# Point mutations in a helical minibinder against a cyanobacterial DUF4926 protein

The surface that the binder covers on its target, a DUF4926 domain-containing protein from Cyanobacteriota, is a largely hydrophobic patch of β-strands with charged side chains around its rim. The binder has 70 residues and lays its second and third helices across this patch. All structures and binding outcomes described here come from structure prediction, and none has been measured.

Target sequence: MTLHEYDVVALTEEIHAIHKATSQPILLRPGQVGTILMSFEDRAYLVDFADAQGNTYAMETIPSEKLMELVYEPLPAYA

Starting binder sequence: MSEESREMLRELRRIAAESEDAEEALDIIDQAVRFLESQGVELTVEVLEYVMRKVKRFIAARAAERRARQ

Modelled complex:
């Protein structure tokens, strides 16, 4: 699976982080949604985690195996 | 790290600090530098140019998002 910059992704595993605004420890859970900002040779990605208002609350470099691409559009079921 | 690379990193941080998204842009730089160093990657001019392009893309994307919300 190859992820690209500005893909919307979800975590597949837990990650411990520090909330940028509160400086309190938080747990990013499987299903936590973020946006890729930078790729490091397709092995790791810098991910922006923003709230519903678009304010970044965490930014973490995450290995590719802990991310999955989120897709909105279905594919046709013919081939 | 070469003198040219040090100058580029200072320039990169200046660009980030002067943007409307300074806190996030500087964090991107710090995260990228720390990760690259942890992987043993030398911070050459070429590597820093890659980081520069991504920081500029981030700044542009945030500016476009603000225009769309007006």
């Amino acid at each position: 699976m190859t992820l690209h910059e500005y893909d919307v992704v979800a975590l597949t595993e837990e990650i411990h982080a520090i909330h940028k605004a509160t400086s309190q420890p938080i747990l990013l859970r499987p299903g936590q949604v973020g946006t890729i900002l930078m790729s490091f040779e397709d092995r790791a990605y810098l991910v922006d985690f923003a709230d519903a208002q678009g304010n970044t609350y965490a930014m973490e470099t995450i290995p590719s195996e802990k991310l999955m691409e989120l897709v909105y559009e279905p594919l046709p079921a013919y081939a | 790290m070469s003198e040219e690379s040090r100058e580029m990193l200072r320039e990169l941080r200046r660009i980030a600090a002067e943007s409307e998204d300074a806190e996030e842009a500087l964090d991107i730089i710090d995260q990228a530098v720390r990760f690259l160093e942890s992987q043993g990657v030398e911070l050459t001019v070429e590597v820093l140019e890659y980081v520069m392009r991504k920081v500029k893309r981030f700044i542009a994307a945030r500016a476009a998002e603000r225009r769309a919300r007006q």

Target residues L37, M38, F40, L46 and M59 form the middle of the patch, with E5, Y6, K20 and D48 around it. Each mutant is made from, and compared with, the best design so far, called the incumbent.

## R57->F

Binder R57, in helix 3, lies against target E5 and Y6 and forms a salt bridge with E5. With phenylalanine in its place, predicted binding is far weaker, and the starting design remains the incumbent. The mutant cannot be placed reliably on the target, so its contacts are unknown. Loss of the charge pair and a poor fit of the rigid ring may both contribute.

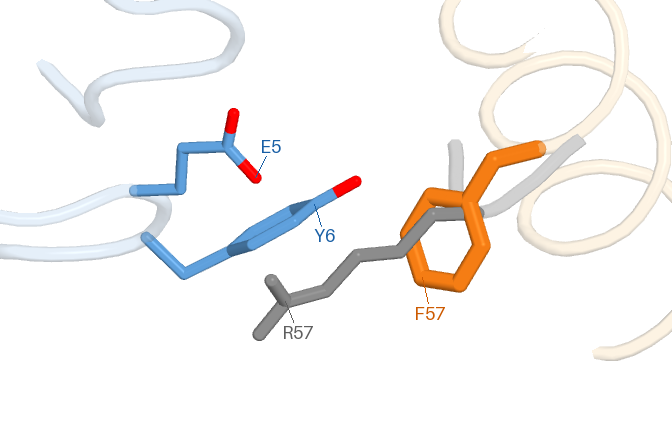
Close-up of R57->F, with the old side chain in gray, the new one in orange, and target E5 and Y6 in blue. Here and below, any dashes link polar atoms that lie close in one sampled model; the text counts only contacts that most of the models share.

## E23->Q

This mutation removes the charge from binder E23, a helix 2 residue that only grazes target K20. Predicted binding is essentially unchanged, and the mutation is not kept. Glutamine makes the same marginal contact, which suggests that the acid is too loosely engaged with the lysine for its charge to matter.

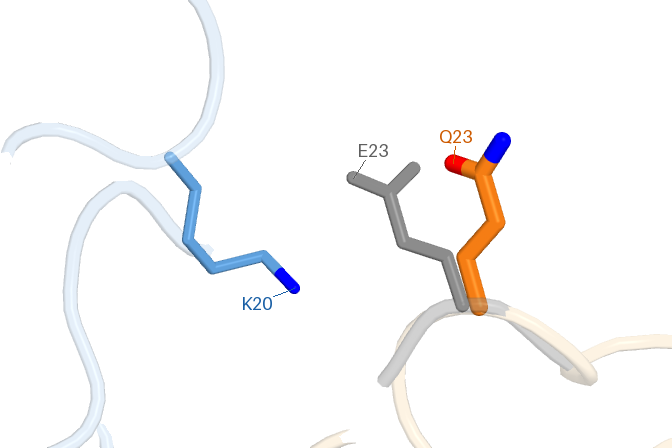
The E23->Q site, shown with target K20.

## F35->Y

Binder F35, in helix 2, rests on target F40, A44 and T61, and tyrosine adds a hydroxyl to its ring. The mutation is computed to be strongly favorable, and the mutant becomes the incumbent. Y35 keeps the same partners, while binder E24 and F58 gain contact with target M59. A small shift in how the helices sit may be responsible, since the ring's own contacts do not explain so large a gain.

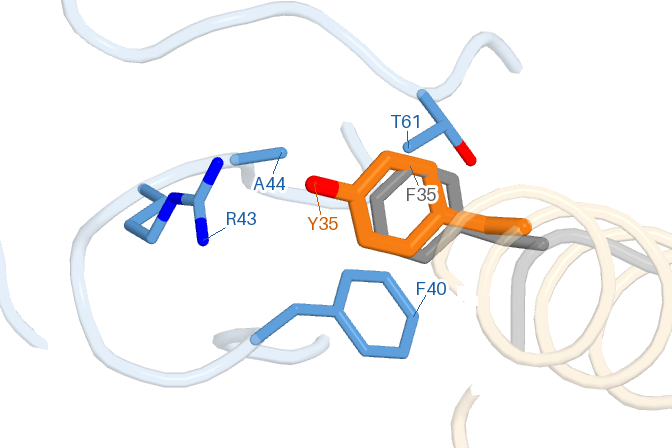
F35->Y among target F40, R43, A44 and T61.

## A61->V

In the incumbent, binder A61 in helix 3 makes only glancing contact with target Y6. The valine mutant is a better predicted binder and is carried forward, with Y35 retained. V61 sits properly against the Y6 ring. Its additional methyl groups probably fill space that alanine leaves open and bury more of the aromatic surface.

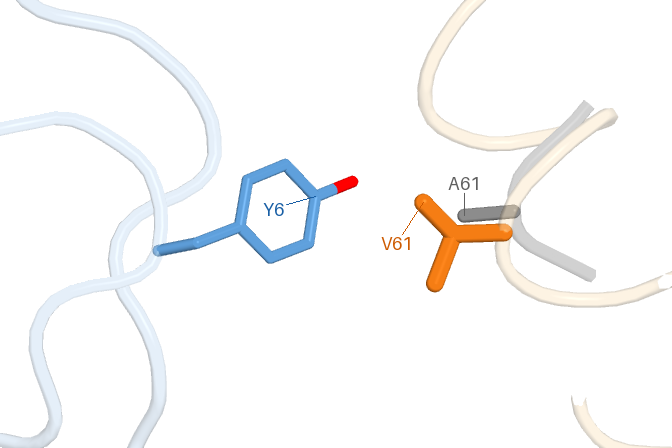
A61->V beside target Y6.

## E24->D

Binder E24, in helix 2, touches target M59, and aspartate shortens it by one methylene while keeping the charge. Predicted binding is stronger, so D24 joins Y35 and V61 in the incumbent. The aspartate still meets M59 and adds a salt bridge to target K20, although binder Q31 loses a hydrogen bond to target T61. The gain could reflect the new ion pair, the fit of a shorter side chain, or both.

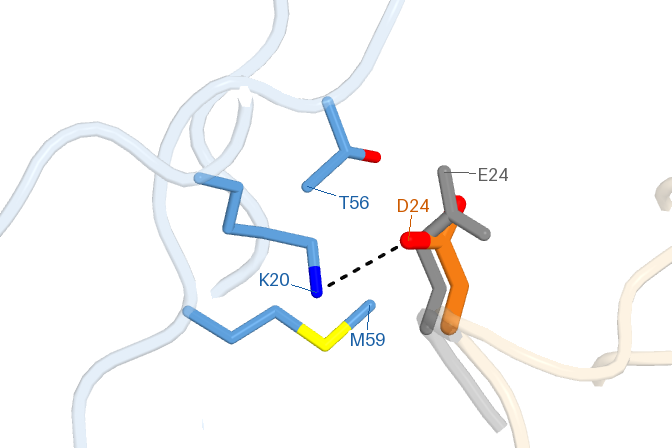
E24->D with target K20, T56 and M59.

## Y35->S

Serine removes the ring with which binder Y35 covers target F40, A44 and T61. The mutation is expected to hurt severely, and tyrosine stays. S35 still touches F40 and forms a hydrogen bond with T61, but it no longer reaches A44, and binder D27 loses contact with target M59. A small polar group apparently cannot replace the broad surface that either aromatic residue buries here.

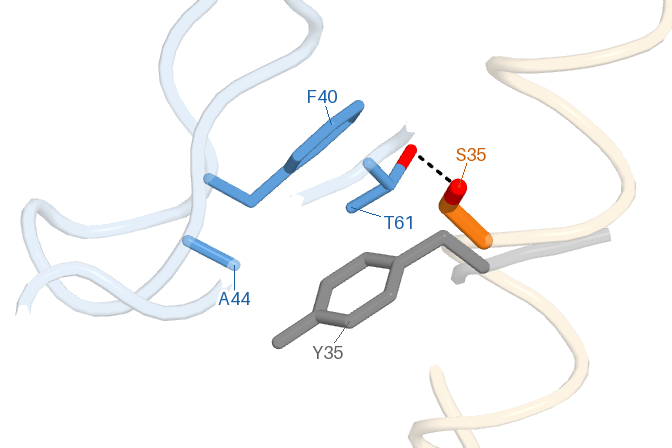
Y35->S, shown with target F40, A44 and T61.

## A32->V

Binder A32, in helix 2, faces target M38 and F40 in the middle of the patch. Enlarging it to valine gives a far poorer predicted binder, which is set aside. V32 touches the same residues, while binder V51 loses the contact it has with target M38 in the incumbent. Alanine probably already fills the available room, so a β-branched side chain may wedge the binder away from the strands.

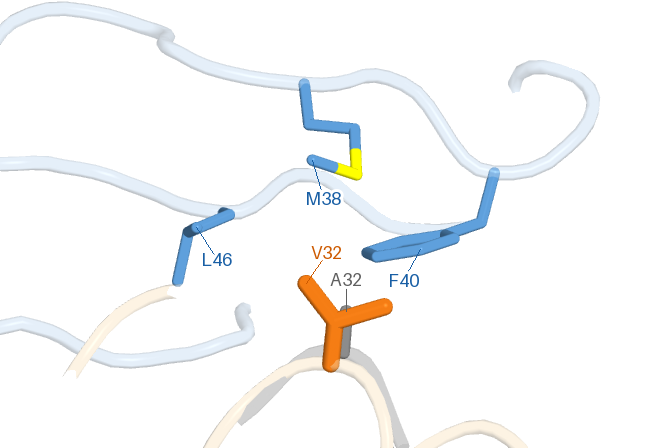
A32->V with target M38, F40 and L46.

## D24->L

Leucine replaces binder D24, which pairs with target K20 and touches target M59. The mutation is computed to be neutral, and the incumbent keeps aspartate. L24 lies against target K20, T56 and M59. Binder Q31 gains hydrogen bonding to target T61, and binder D27 loses its M59 contact. The salt bridge at position 24 thus appears replaceable, perhaps because the new packing and hydrogen bonding make up for it.

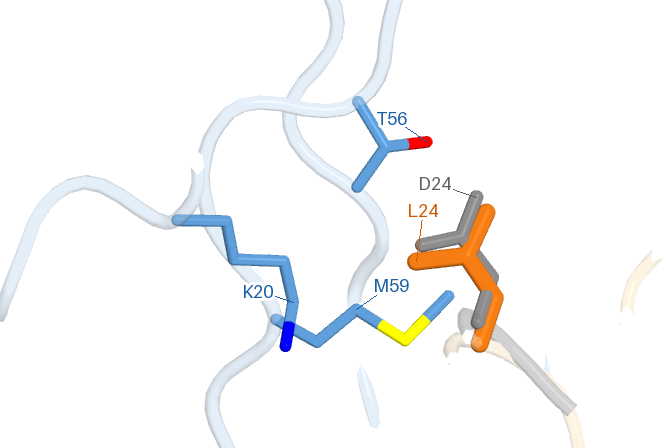
D24->L beside target K20, T56 and M59.

## Y50->F

Binder Y50, in helix 3, leans on target M38 and forms a hydrogen bond with the backbone of target S39. Removing its hydroxyl by mutation to phenylalanine weakens predicted binding, and Y50 is retained. F50 keeps the M38 contact but cannot make the hydrogen bond. One possible cost is that the ring still shields the target backbone from water while no longer offering it a polar partner.

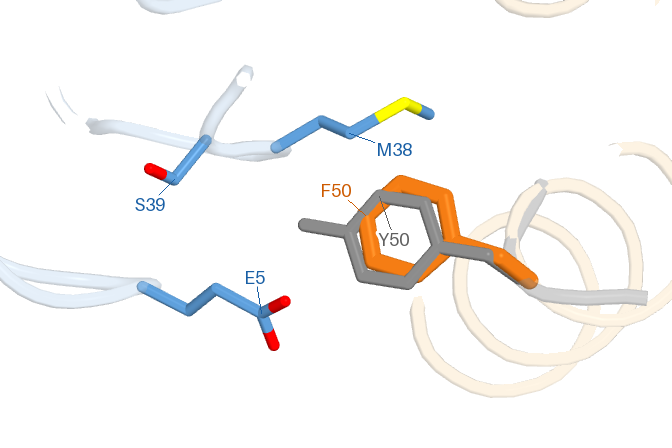
Y50->F with target E5, M38 and S39.

## Y50->D

Aspartate at the same position removes the whole phenol group through which binder Y50 engages target M38 and S39. Predicted binding is about the same, and the incumbent stands. D50 has no persistent contact with the target. Binder D27 and V51 lose their contacts with target M59 and M38, respectively, and binder R57 loses its salt bridge to target E5.

In exchange, binder K54 forms a hydrogen bond with the target S39 backbone, and binder Q31 bonds to target T61. This rearrangement may offset the losses. S39 has a partner with either tyrosine or aspartate at position 50, which could explain why phenylalanine fares worse than both.

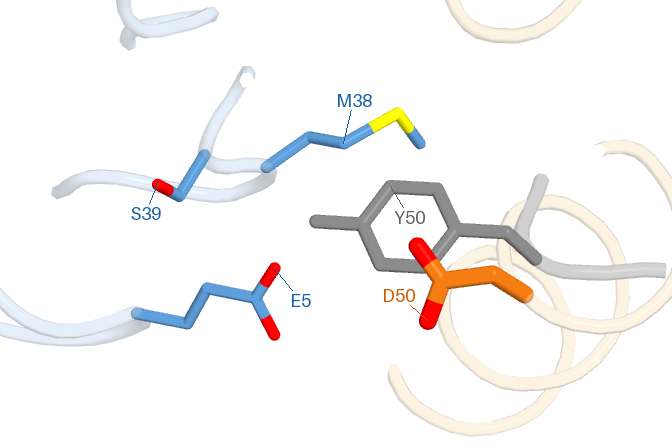
The Y50->D site, shown with target E5, M38 and S39.

## K54->A

Binder K54, in helix 3, runs alongside target E5 and M38 and forms a salt bridge with E5. Truncating it to alanine is expected neither to help nor to hurt, and the mutation is not adopted. A54 still touches M38, binder Y50 gains a hydrogen bond to E5, and binder D24 loses contact with target M59. The lysine may be dispensable because E5 has other partners within reach.

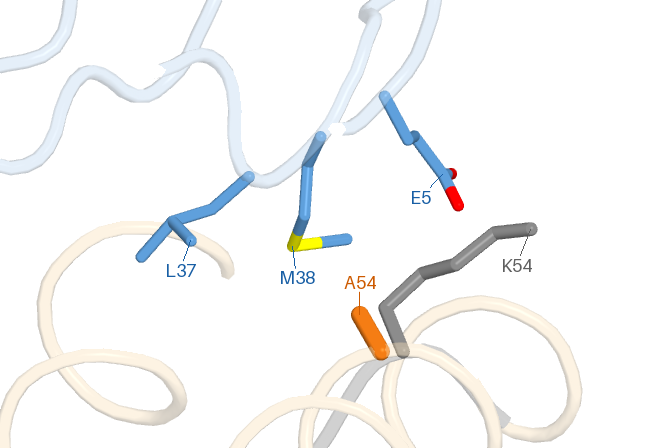
K54->A with target E5, L37 and M38.

## S5->A

Alanine replaces binder S5, which lies in helix 1 and makes no lasting contact with the target. The mutant is an equivalent predicted binder, and serine is kept. A5 likewise stays clear of the target, and any benefit from alanine's greater helix propensity does not show in the outcome.

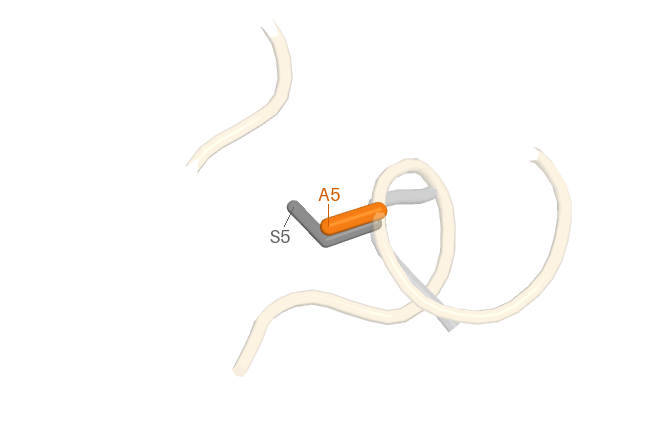
Close-up of S5->A, with no target residue near enough to be drawn.

## R57->L

In the incumbent, binder R57 pairs with target E5 and rests against target Y6. Mutation to leucine is computed to be unfavorable, so arginine remains. L57 preserves the Y6 contact but offers nothing to the E5 carboxylate. The lost salt bridge is the likely cost, and no new hydrogen bonds appear to offset it as they may in Y50->D.

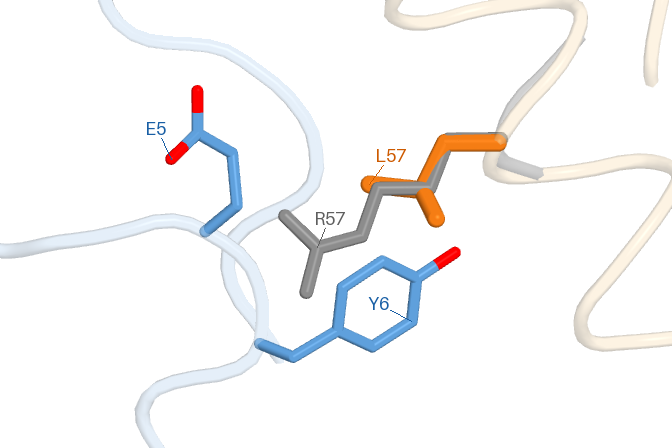
R57->L beside target E5 and Y6.

## R62->F

Binder R62, in helix 3, forms a salt bridge with target D48 and a hydrogen bond with target T56. Phenylalanine at this position makes predicted binding much weaker and is not carried forward. F62 finds no stable partner on the target, and binder D27 loses contact with target M59. The penalty probably arises because the ring has neither a charge nor a hydrogen-bond donor for this polar edge.

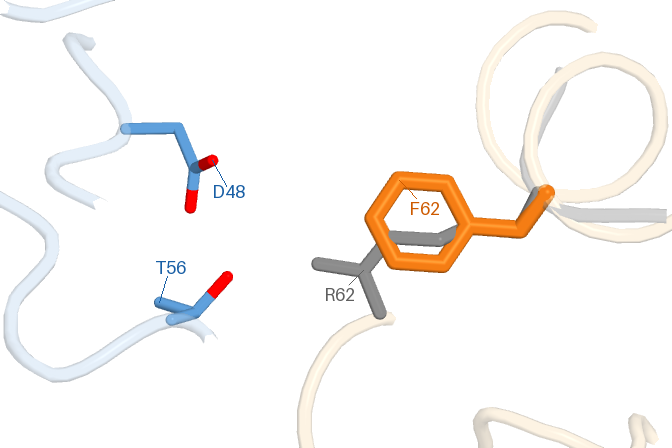
R62->F with target D48 and T56.

## F58->M

Methionine replaces binder F58, which reaches from helix 3 to target L37 and M59. The result is a poorer predicted binder, and the incumbent is unchanged. M58 leaves both partners and merely brushes target Y6. Hydrophobicity alone seems insufficient here, as a thin, flexible side chain does not span the surface that the flat ring covers.

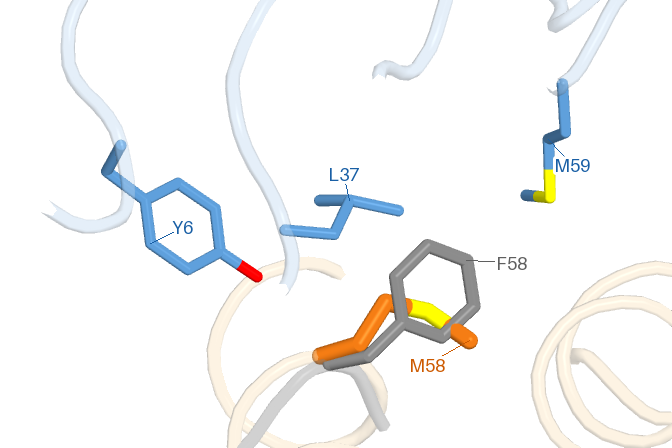
F58->M among target Y6, L37 and M59.

## R57->M

This mutation puts a long, flexible but uncharged side chain in place of binder R57, the partner of target E5 and Y6. It is expected to hurt, and R57 is kept. Like leucine, M57 holds on to Y6 and gives up the E5 salt bridge. All three nonpolar replacements fall short of arginine, which points to the charge as the missing feature, with the aromatic ring tolerated least.

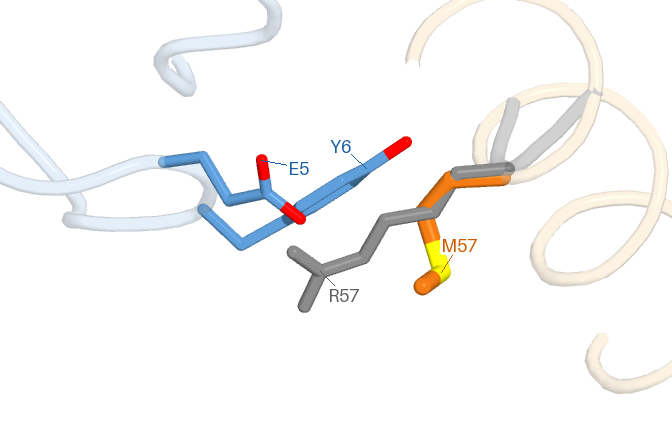
R57->M, shown with target E5 and Y6.

## R62->Y

Tyrosine replaces binder R62, which bonds to target D48 and T56. Predicted binding is weaker, and the mutation is dropped. Y62 lies against target Y6, T35, L37 and D48 and forms a hydrogen bond with D48. Binder R66 also pairs with D48, and it touches target G54 and bonds to its backbone.

However, binder F58 loses target M59, and binder V61 loses target Y6. Keeping D48 engaged may explain why tyrosine costs less than phenylalanine, but the new contacts appear to come at the expense of useful packing along helix 3.

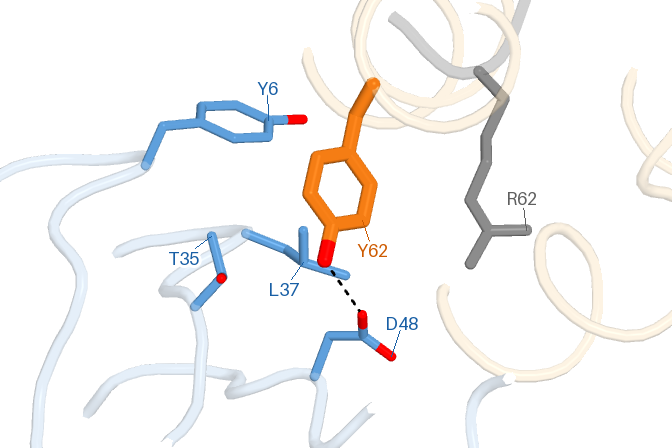
R62->Y with target Y6, T35, L37 and D48, the old binder being superposed on the new pose.

## The design carrying E24->D, F35->Y and A61->V

The best design of the series combines E24->D, F35->Y and A61->V. Its predicted binding is far stronger than that of the starting design, and its interface is modelled with confidence.

Final binder sequence: MSEESREMLRELRRIAAESEDAEDALDIIDQAVRYLESQGVELTVEVLEYVMRKVKRFIAVRAAERRARQ

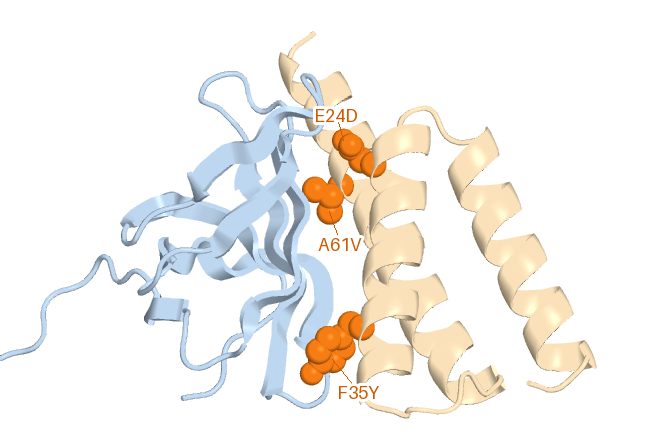
The whole final complex, with the target in pale blue, the binder in pale orange, and the side chains that differ from the start as orange spheres.

## What the predictions favor on this target

Over the hydrophobic strands, the predictions favor side chains matched to the space available. Binder position 35 needs an aromatic ring over target F40, A44 and T61, with tyrosine the best of those tried, and position 58 prefers phenylalanine to methionine over target L37 and M59. Valine suits binder position 61 beside target Y6, whereas position 32 is better left as alanine against target M38 and F40. Binder D27, I28, Q31, L36 and V51 also line the interface but are not varied here.

At the rim, the predictions favor arginine at binder positions 57 and 62, facing target E5 and D48, respectively. Other salt bridges seem to matter less: binder position 24 does as well with leucine as with aspartate, which improves on glutamate, and position 54 tolerates alanine. The backbone of target S39 appears to benefit from a hydrogen-bond partner, whether binder Y50 or a neighbor supplies it.

The changes to avoid in the binder are added bulk at 32, loss of the ring at 35 or 58, a ring without its hydroxyl at 50, and nonpolar or aromatic replacements for the arginines at 57 and 62.